User: What is the target?

Expert: It is an antibiotic biosynthesis monooxygenase family protein from Streptacidiphilus, possibly just one domain of it. The binder is a nanobody of 116 residues.

User: Here are the sequences.

Target: MTAVDSAADAGLVRVLLRMEVRPGTEADFEQTWLEIGRRIAEQPANLGQQLVRSTTDPHVYFVVTDWADETSFRTFELSAPHQENRAALNRFRVAGEMTVTRLVHRLEVAS

Starting nanobody: EVKLVESGGGLVQPGGSLRLSCAASGSVSDIVEMGWYRQTPGKQRDLVADINSGGGTNYGDSVKGRFTISRDNTKNTVYLQMNSLKPEDTAVYYCYGDTYSWRMYWGQGTQVTVSS

Co-folded model of the target and the binder:
Amino acid sequence: MTAVDSAADAGLVRVLLRMEVRPGTEADFEQTWLEIGRRIAEQPANLGQQLVRSTTDPHVYFVVTDWADETSFRTFELSAPHQENRAALNRFRVAGEMTVTRLVHRLEVAS
Amino acid sequence: EVKLVESGGGLVQPGGSLRLSCAASGSVSDIVEMGWYRQTPGKQRDLVADINSGGGTNYGDSVKGRFTISRDNTKNTVYLQMNSLKPEDTAVYYCYGDTYSWRMYWGQGTQVTVSS
């Protein structure tokens, strides 16, 4: 028994955001993202956040955020505080693309 | 897609003023933020100013107090009023637009030259 499909949360939304960061600003970008992420975590519907960095293109990052449902994510996405967050990150960012997804399967290794 | 067209650049004496414009067309309802970067030869683009759809603004440190960004949502146009211009402000100024999907669009640039 090597993997167990956990029951999918029918409302779970995972946002995948690719960001290209201006070379030389990576450390400041990471610190700014962390500060913003701590504030976003106060949202009741936010279920988690990760910042990951490409191993082959060191200027490319992916932000992965999980939300209880799409309505809650969209309300947050359009909020005035989040527009300030976007502006703060855009001091470092030169390109990006966001994809909103819904969890279909998650396989977890049983213990 | 979004298309951005800058205008208003030119030659001006130190201490003078210019006003840049950037008109957006295409999928303009998707735009959440517009702004300006500038670039001198051999250097990376530096943030000048940005403005979001709610009117919130941000400025680069070297232009605070001298430059003002504004937005006309009915024309999908942003303006950069540049006062007290210095030779150090000489650059190509690029308009950009960011969208709700975090895709960025860039204009072709307009030259600003500050010299006596």

Where is the site?

Expert: It spans a largely helical stretch of the target from Glu77 to Arg91, the following loop and strand through Met98, and nearby strand residues Leu17 and Met19. The nanobody, numbered sequentially along its chain, initially meets it mostly through CDR3. All structures and outcomes here are computed, with nothing measured in a lab. Each mutant is compared with the incumbent, the best design so far.

User: The nanobody's Trp102, in CDR3, lies against the target's Leu17, Met19, Arg86, Leu89, Arg93 and Met98, and its backbone hydrogen-bonds to Arg93. What does Trp102→Glu do?

Expert: Predicted binding is far weaker, and no reliable pose emerges. The likely reason is that a small, charged side chain cannot replace a broad ring among leucines and methionines, even with arginines nearby.

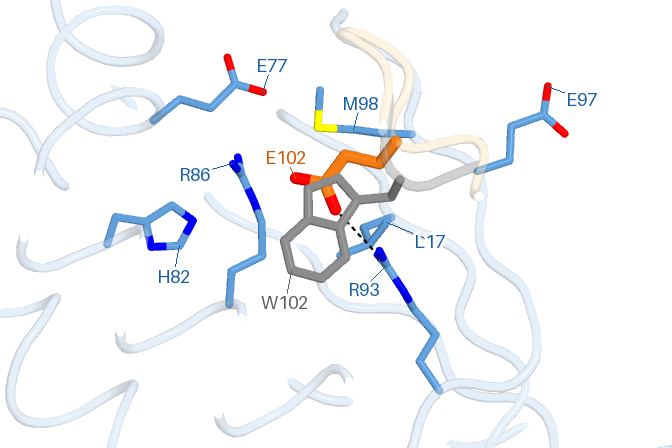
Trp102→Glu, with the old side chain gray, the new one orange and target residues blue, including Leu17, Arg86, Arg93 and Met98. Dashes in these pictures mark polar contacts in a single prediction; a bond that most other predictions lack is treated as absent in the text.

User: Glu33 in CDR1 hydrogen-bonds to the target's Asn90. What about Glu33→Arg?

Expert: It is predicted to be harmless, with no real gain. The arginine bonds to the backbone of the target's Gln83 instead. Elsewhere, the nanobody gains contacts with Arg22, Gly96 and Glu97, while its Val32 and Leu47 lose theirs with Arg86 and Arg91. These changes may roughly cancel, so the glutamate stays.

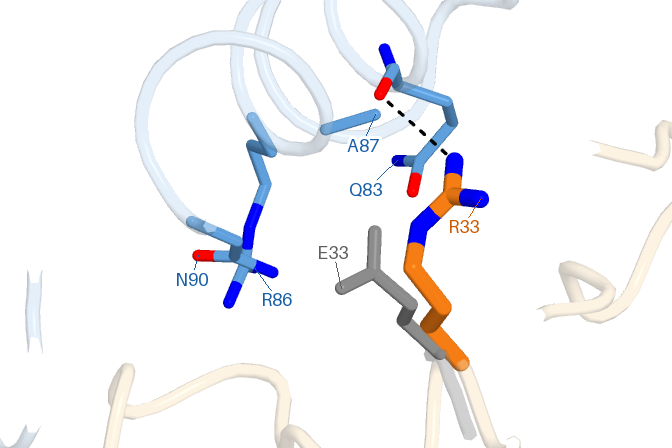
Glu33→Arg beside the target's Gln83, Arg86, Ala87 and Asn90.

User: Back to Trp102 and its leucine- and methionine-lined pocket. How does Trp102→Tyr fare?

Expert: It underperforms in silico. Tyrosine keeps the backbone bond and still meets the target's Leu17, Arg86, Arg93 and Met98, but no longer reaches Met19 or Leu89. The nanobody's Val32 also slips off Arg86. The smaller ring probably fills the pocket only partly.

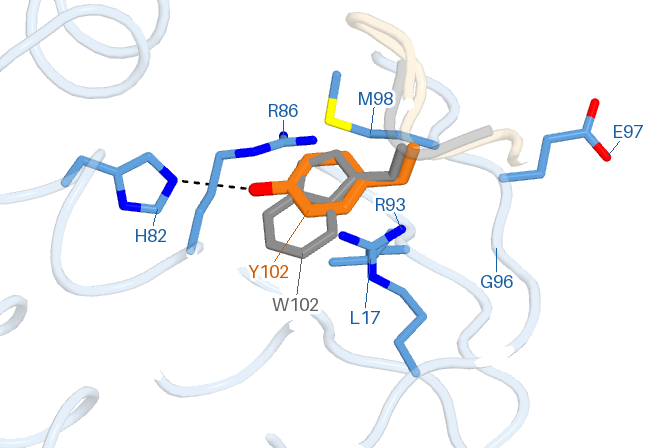
Trp102→Tyr among target residues including Leu17, Arg86, Arg93 and Met98.

User: Thr99 in CDR3 hydrogen-bonds through its backbone to the target's Arg86. What happens with Thr99→Val?

Expert: Predicted binding is essentially unchanged. Valine is similar in shape and keeps the backbone bond, so the threonine hydroxyl appears dispensable. The mutation is not adopted.

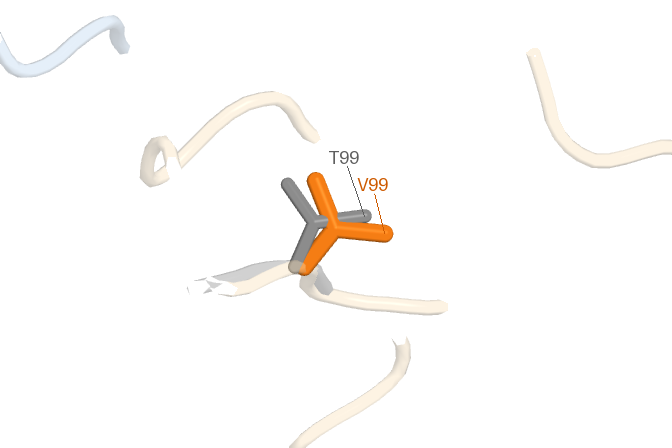
Thr99→Val, with no target residue near enough to be drawn.

User: Met104 in CDR3 rests on the target's Asn90, Arg93 and Val94. And Met104→Gln?

Expert: This is predicted to impair binding. Of those partners, glutamine keeps only Arg93. The nanobody's Trp102 gains Gly96, but Val32, Tyr37 and Leu47 lose their contacts with Arg86, Asn90 and Arg91. A polar amide seems to sit less well here than methionine's flexible, nonpolar chain.

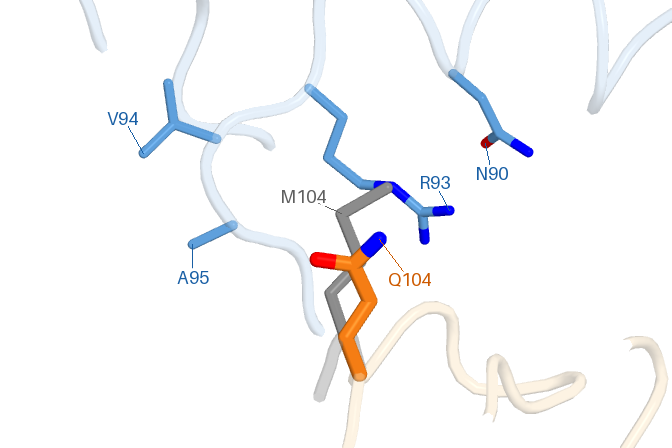
Met104→Gln near the target's Asn90, Arg93, Val94 and Ala95.

User: What about Met104→Glu, against the same Asn90, Arg93 and Val94?

Expert: The mutant underperforms badly in silico and has no dependable pose. Covering a charged group probably costs even more than covering an amide, and the target's Arg93 apparently does not compensate.

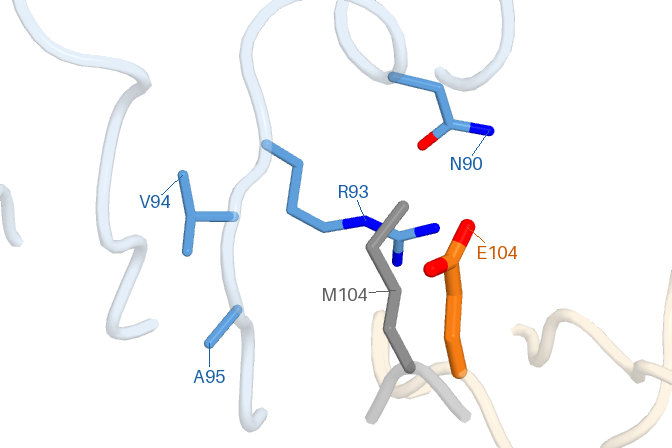
Met104→Glu near the target's Asn90, Arg93, Val94 and Ala95.

User: Thr99 again, with its backbone bond to the target's Arg86. What does Thr99→Asn give?

Expert: The prediction barely moves. The bond persists, and the nanobody's Glu33 and Met104 pick up contacts with Ala87 and Ala95, to no net benefit. Small side chains seem interchangeable here, and threonine remains.

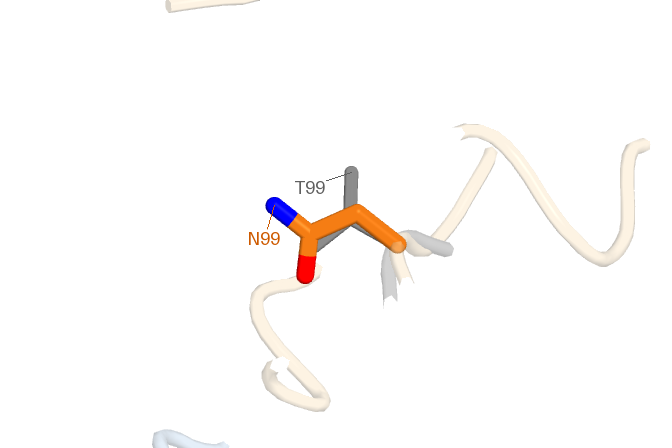
Thr99→Asn, with no target residue within drawing range.

User: Ser101 in CDR3 forms a backbone-to-backbone hydrogen bond with the target's Met98. How about Ser101→Gly?

Expert: Predicted binding is weaker. The bond survives, so the contacts do not explain the result. Glycine may make the loop more flexible and harder to hold against the target's strand.

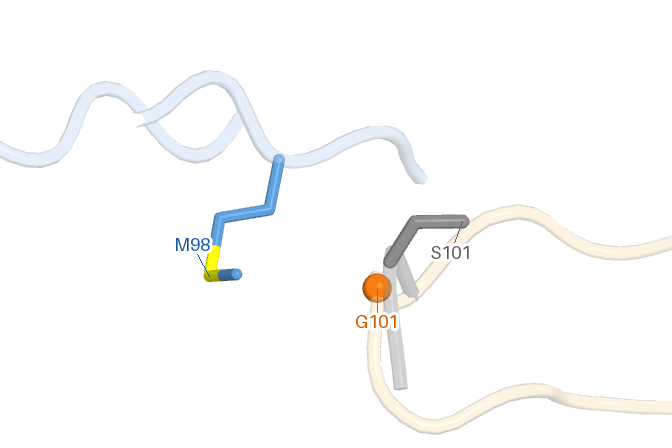
Ser101→Gly next to the target's Met98.

User: Tyr100 in CDR3 leans on the target's Leu78. What is the effect of Tyr100→Lys?

Expert: It is predicted to improve binding, and this mutant becomes the incumbent. Lysine only grazes the target's Glu77, Arg86 and Met98. The nanobody's Trp102 gains Glu97, while Val32 loosens from Arg86. Attraction between the lysine and Glu77 could contribute, but no salt bridge appears, so the cause is uncertain.

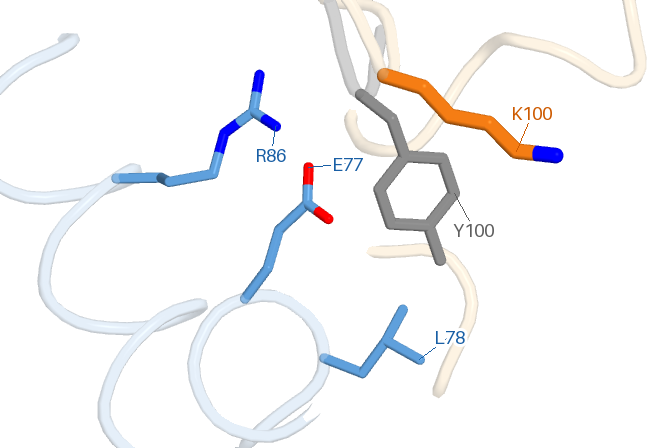
Tyr100→Lys near the target's Glu77, Leu78 and Arg86.

User: In this incumbent, Val32 in CDR1 just brushes the target's Arg86. What does Val32→Ile do?

Expert: The mutation is predicted to be harmful. Isoleucine gets no better hold on Arg86, and the nanobody's framework Trp106 loses its packing against the target's Val94. The extra bulk may nudge the pose, though the link is indirect.

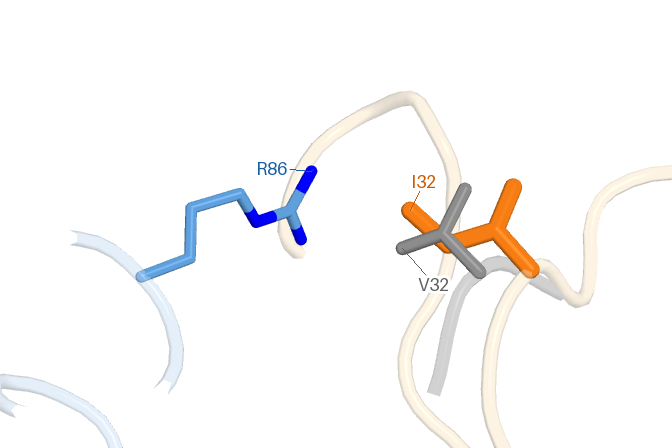
Val32→Ile beside the target's Arg86.

User: Glu33 still hydrogen-bonds to the target's Asn90. And Glu33→Leu?

Expert: It underperforms the incumbent in silico. Leucine cannot make that bond and scarcely reaches Asn90, while the nanobody's Trp106 loses both packing and a hydrogen bond with Val94. Since arginine is tolerated in the starting design, hydrogen bonding probably matters more here than the sign of the charge.

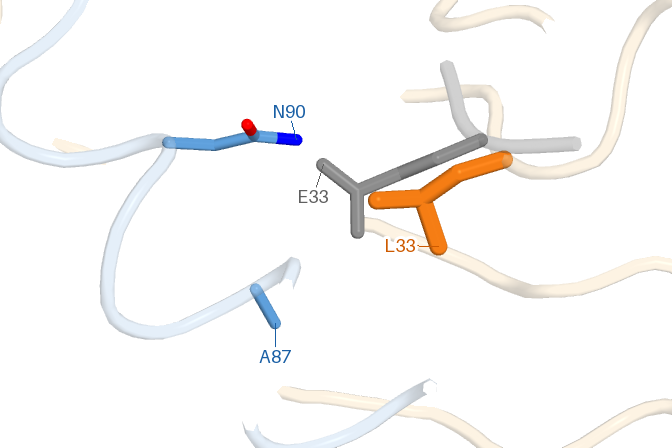
Glu33→Leu near the target's Ala87 and Asn90.

User: What about Thr99→Tyr, where the threonine's backbone bonds to the target's Arg86?

Expert: Predicted binding is weaker. The backbone bond holds, but the nanobody's Trp102 loses touch with the target's Leu89. Unlike valine or asparagine, a bulky ring may shift the loop enough to disturb the tryptophan's fit.

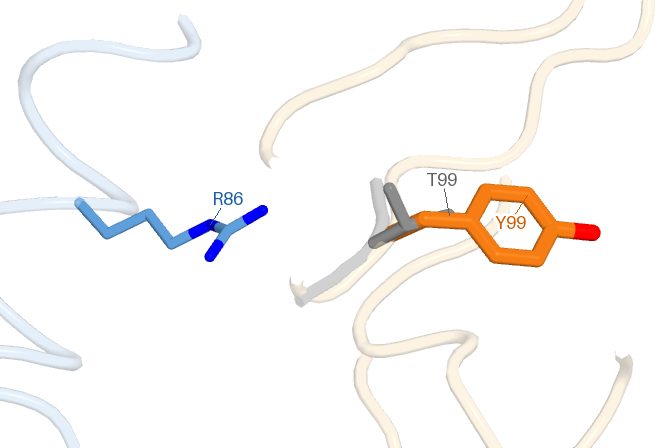
Thr99→Tyr next to the target's Arg86.

User: Gly54 in CDR2 has no consistent contact with the target. How does Gly54→Tyr fare?

Expert: It outperforms in silico and takes over as the incumbent, keeping Lys100. The ring settles against the target's Ala80 and Gln83. The nanobody's neighboring Ser53 now hydrogen-bonds to Gln83, and Glu33 meets Ala87. The tyrosine probably widens the interface by engaging CDR2 with the helix.

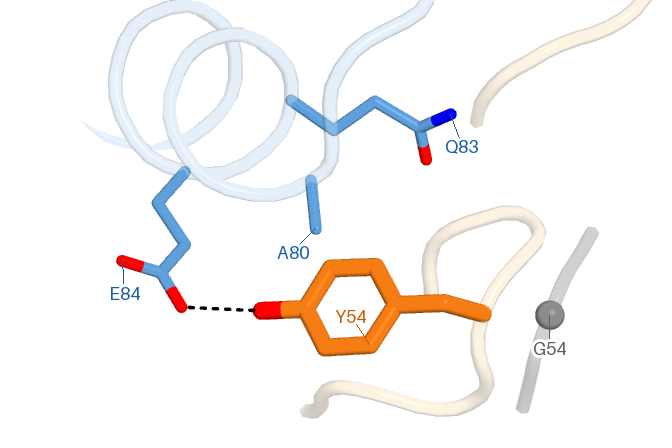
Gly54→Tyr near the target's Ala80, Gln83 and Glu84.

User: So Ser53 now bonds to the target's Gln83 through both backbone and side chain. What happens with Ser53→Met?

Expert: Predicted binding is stronger, making this the incumbent, with Lys100 and Tyr54 retained. Methionine gives up those bonds and lies against Gln83 instead. Exposed hydrogen bonds often earn little because water competes for them, so covering more surface may be worth more here.

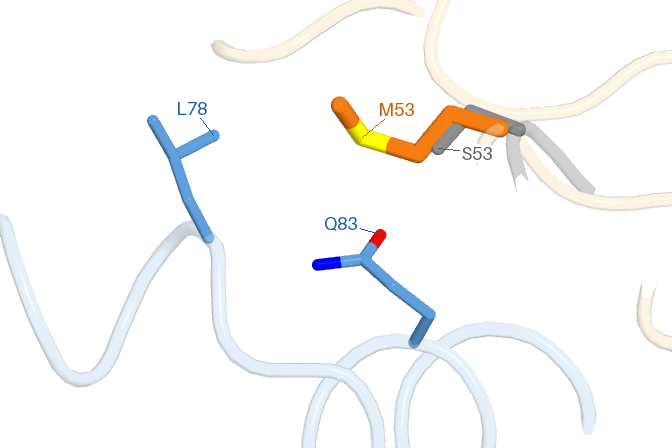
Ser53→Met beside the target's Leu78 and Gln83.

User: Arg103 in CDR3 lies against the target's Glu97 and forms a salt bridge with it. What about Arg103→Glu?

Expert: It is predicted to be harmless but no better, so arginine stays. The salt bridge disappears, the glutamate only skims the target's Gly96, and the nanobody's Ser101 gains packing on Met98. Tolerance of a reversed charge suggests that the bridge contributes little.

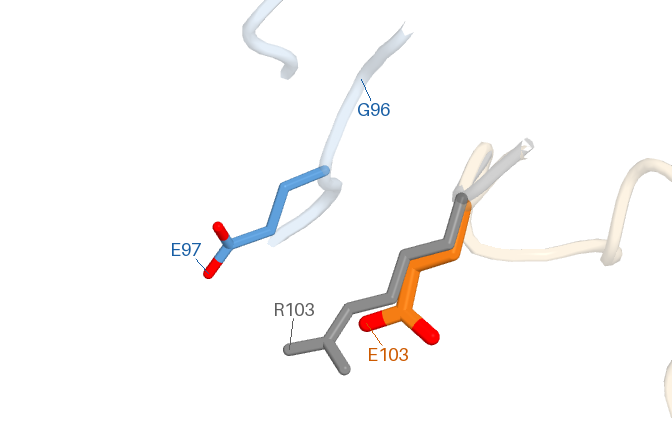
Arg103→Glu near the target's Gly96 and Glu97.

User: In the incumbent, Tyr54 rests on the target's Leu78, Ala80 and Gln83 and hydrogen-bonds to the Leu78 backbone. What does Tyr54→Ser do?

Expert: It is predicted to impair binding severely. Serine makes no lasting contact. The nanobody's Val32, Glu33 and Asn52 also lose their packing on Arg86, Ala87 and Gln83, although Met104 gains Arg93. A hydroxyl on so short a side chain presumably cannot reach the helix.

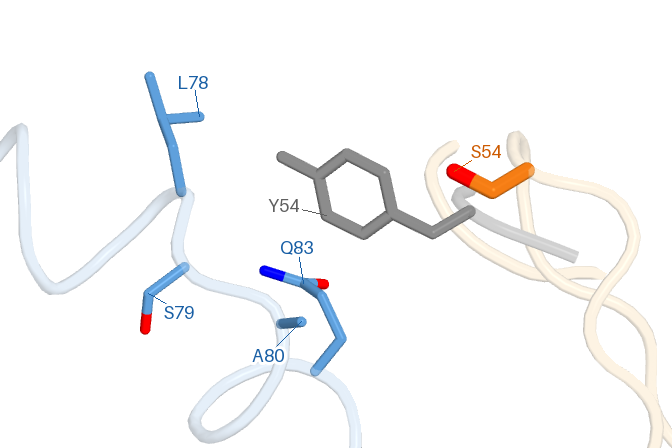
Tyr54→Ser near the target's Leu78, Ser79, Ala80 and Gln83.

User: And Tyr54→Ala, facing the same Leu78, Ala80 and Gln83?

Expert: Predicted binding is much weaker. Alanine also has no stable contact, and the same neighboring packing disappears. New contacts from the nanobody's Trp102 to Glu97 and Met104 to Arg93 do not make up for it. Both small residues fall short, which suggests that tyrosine's reach steadies this side of the interface.

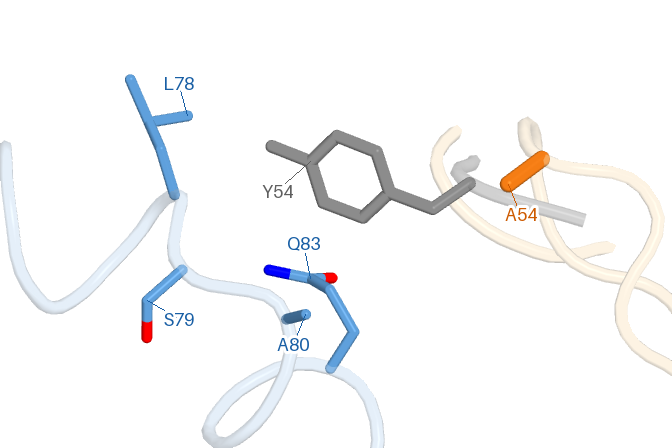
Tyr54→Ala near the target's Leu78, Ser79, Ala80 and Gln83.

User: Returning to Arg103 and its salt bridge with the target's Glu97, what does Arg103→Asn give?

Expert: It performs about level with the incumbent in silico and is not kept. Asparagine hydrogen-bonds to the backbone of the target's Gly96, while the nanobody's Trp102 loses Leu89. Positive, negative and neutral polar residues all seem acceptable here.

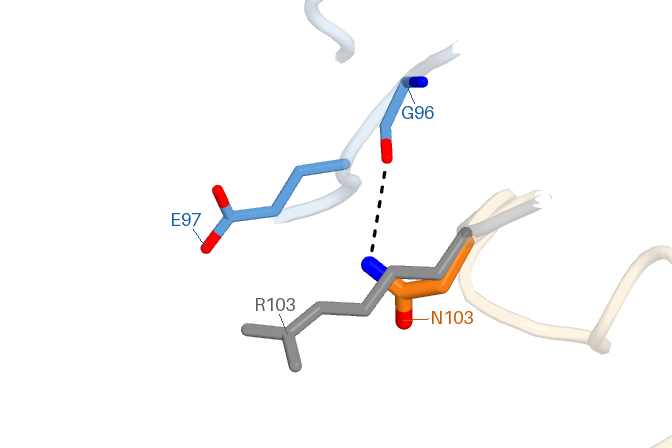
Arg103→Asn near the target's Gly96 and Glu97.

User: Which design is best overall?

Expert: The one carrying Ser53→Met + Gly54→Tyr + Tyr100→Lys. Its predicted binding is far stronger than the starting nanobody's, and its interface is modelled with confidence.

Final nanobody: EVKLVESGGGLVQPGGSLRLSCAASGSVSDIVEMGWYRQTPGKQRDLVADINMYGGTNYGDSVKGRFTISRDNTKNTVYLQMNSLKPEDTAVYYCYGDTKSWRMYWGQGTQVTVSS

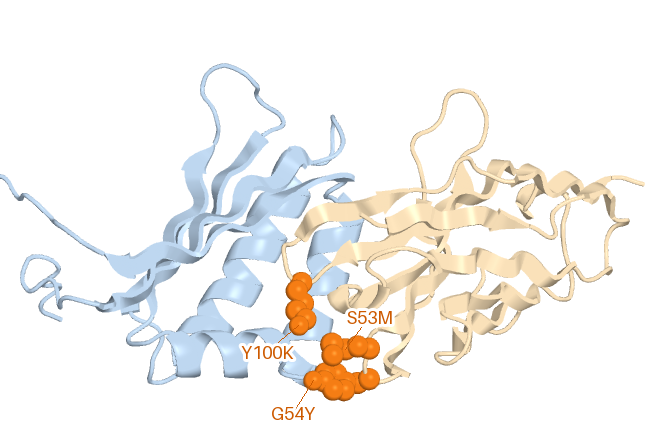
The whole final complex, with the target pale blue, the nanobody pale orange and the side chains that differ from the start as orange spheres.

User: What does this target want from a binder?

Expert: The predictions favor a large aromatic anchor at each of two spots. The nanobody's Trp102 fills the pocket around the target's Leu17, Met19, Leu89 and Met98, while Tyr54 covers Leu78, Ala80 and Gln83, with Met53 alongside. They also favor nonpolar methionine at nanobody position 104, against the target's Asn90 and Val94, and a hydrogen-bonding side chain at 33.

Around CDR3's backbone bonds to the target's Arg86 and Met98, the preference is for a small residue at 99, lysine over tyrosine at 100 and serine over glycine at 101. The nanobody's Asp98 forms modelled salt bridges with the target's Arg86 and Arg93, but no mutant tests their value. Position 103 accepts varied polar residues despite its salt bridge.

The predictions argue most strongly against glutamate at nanobody positions 102 or 104 and against shrinking Tyr54. They also disfavor a smaller ring at 102, glutamine at 104, leucine at 33 and added bulk from isoleucine at 32 or tyrosine at 99.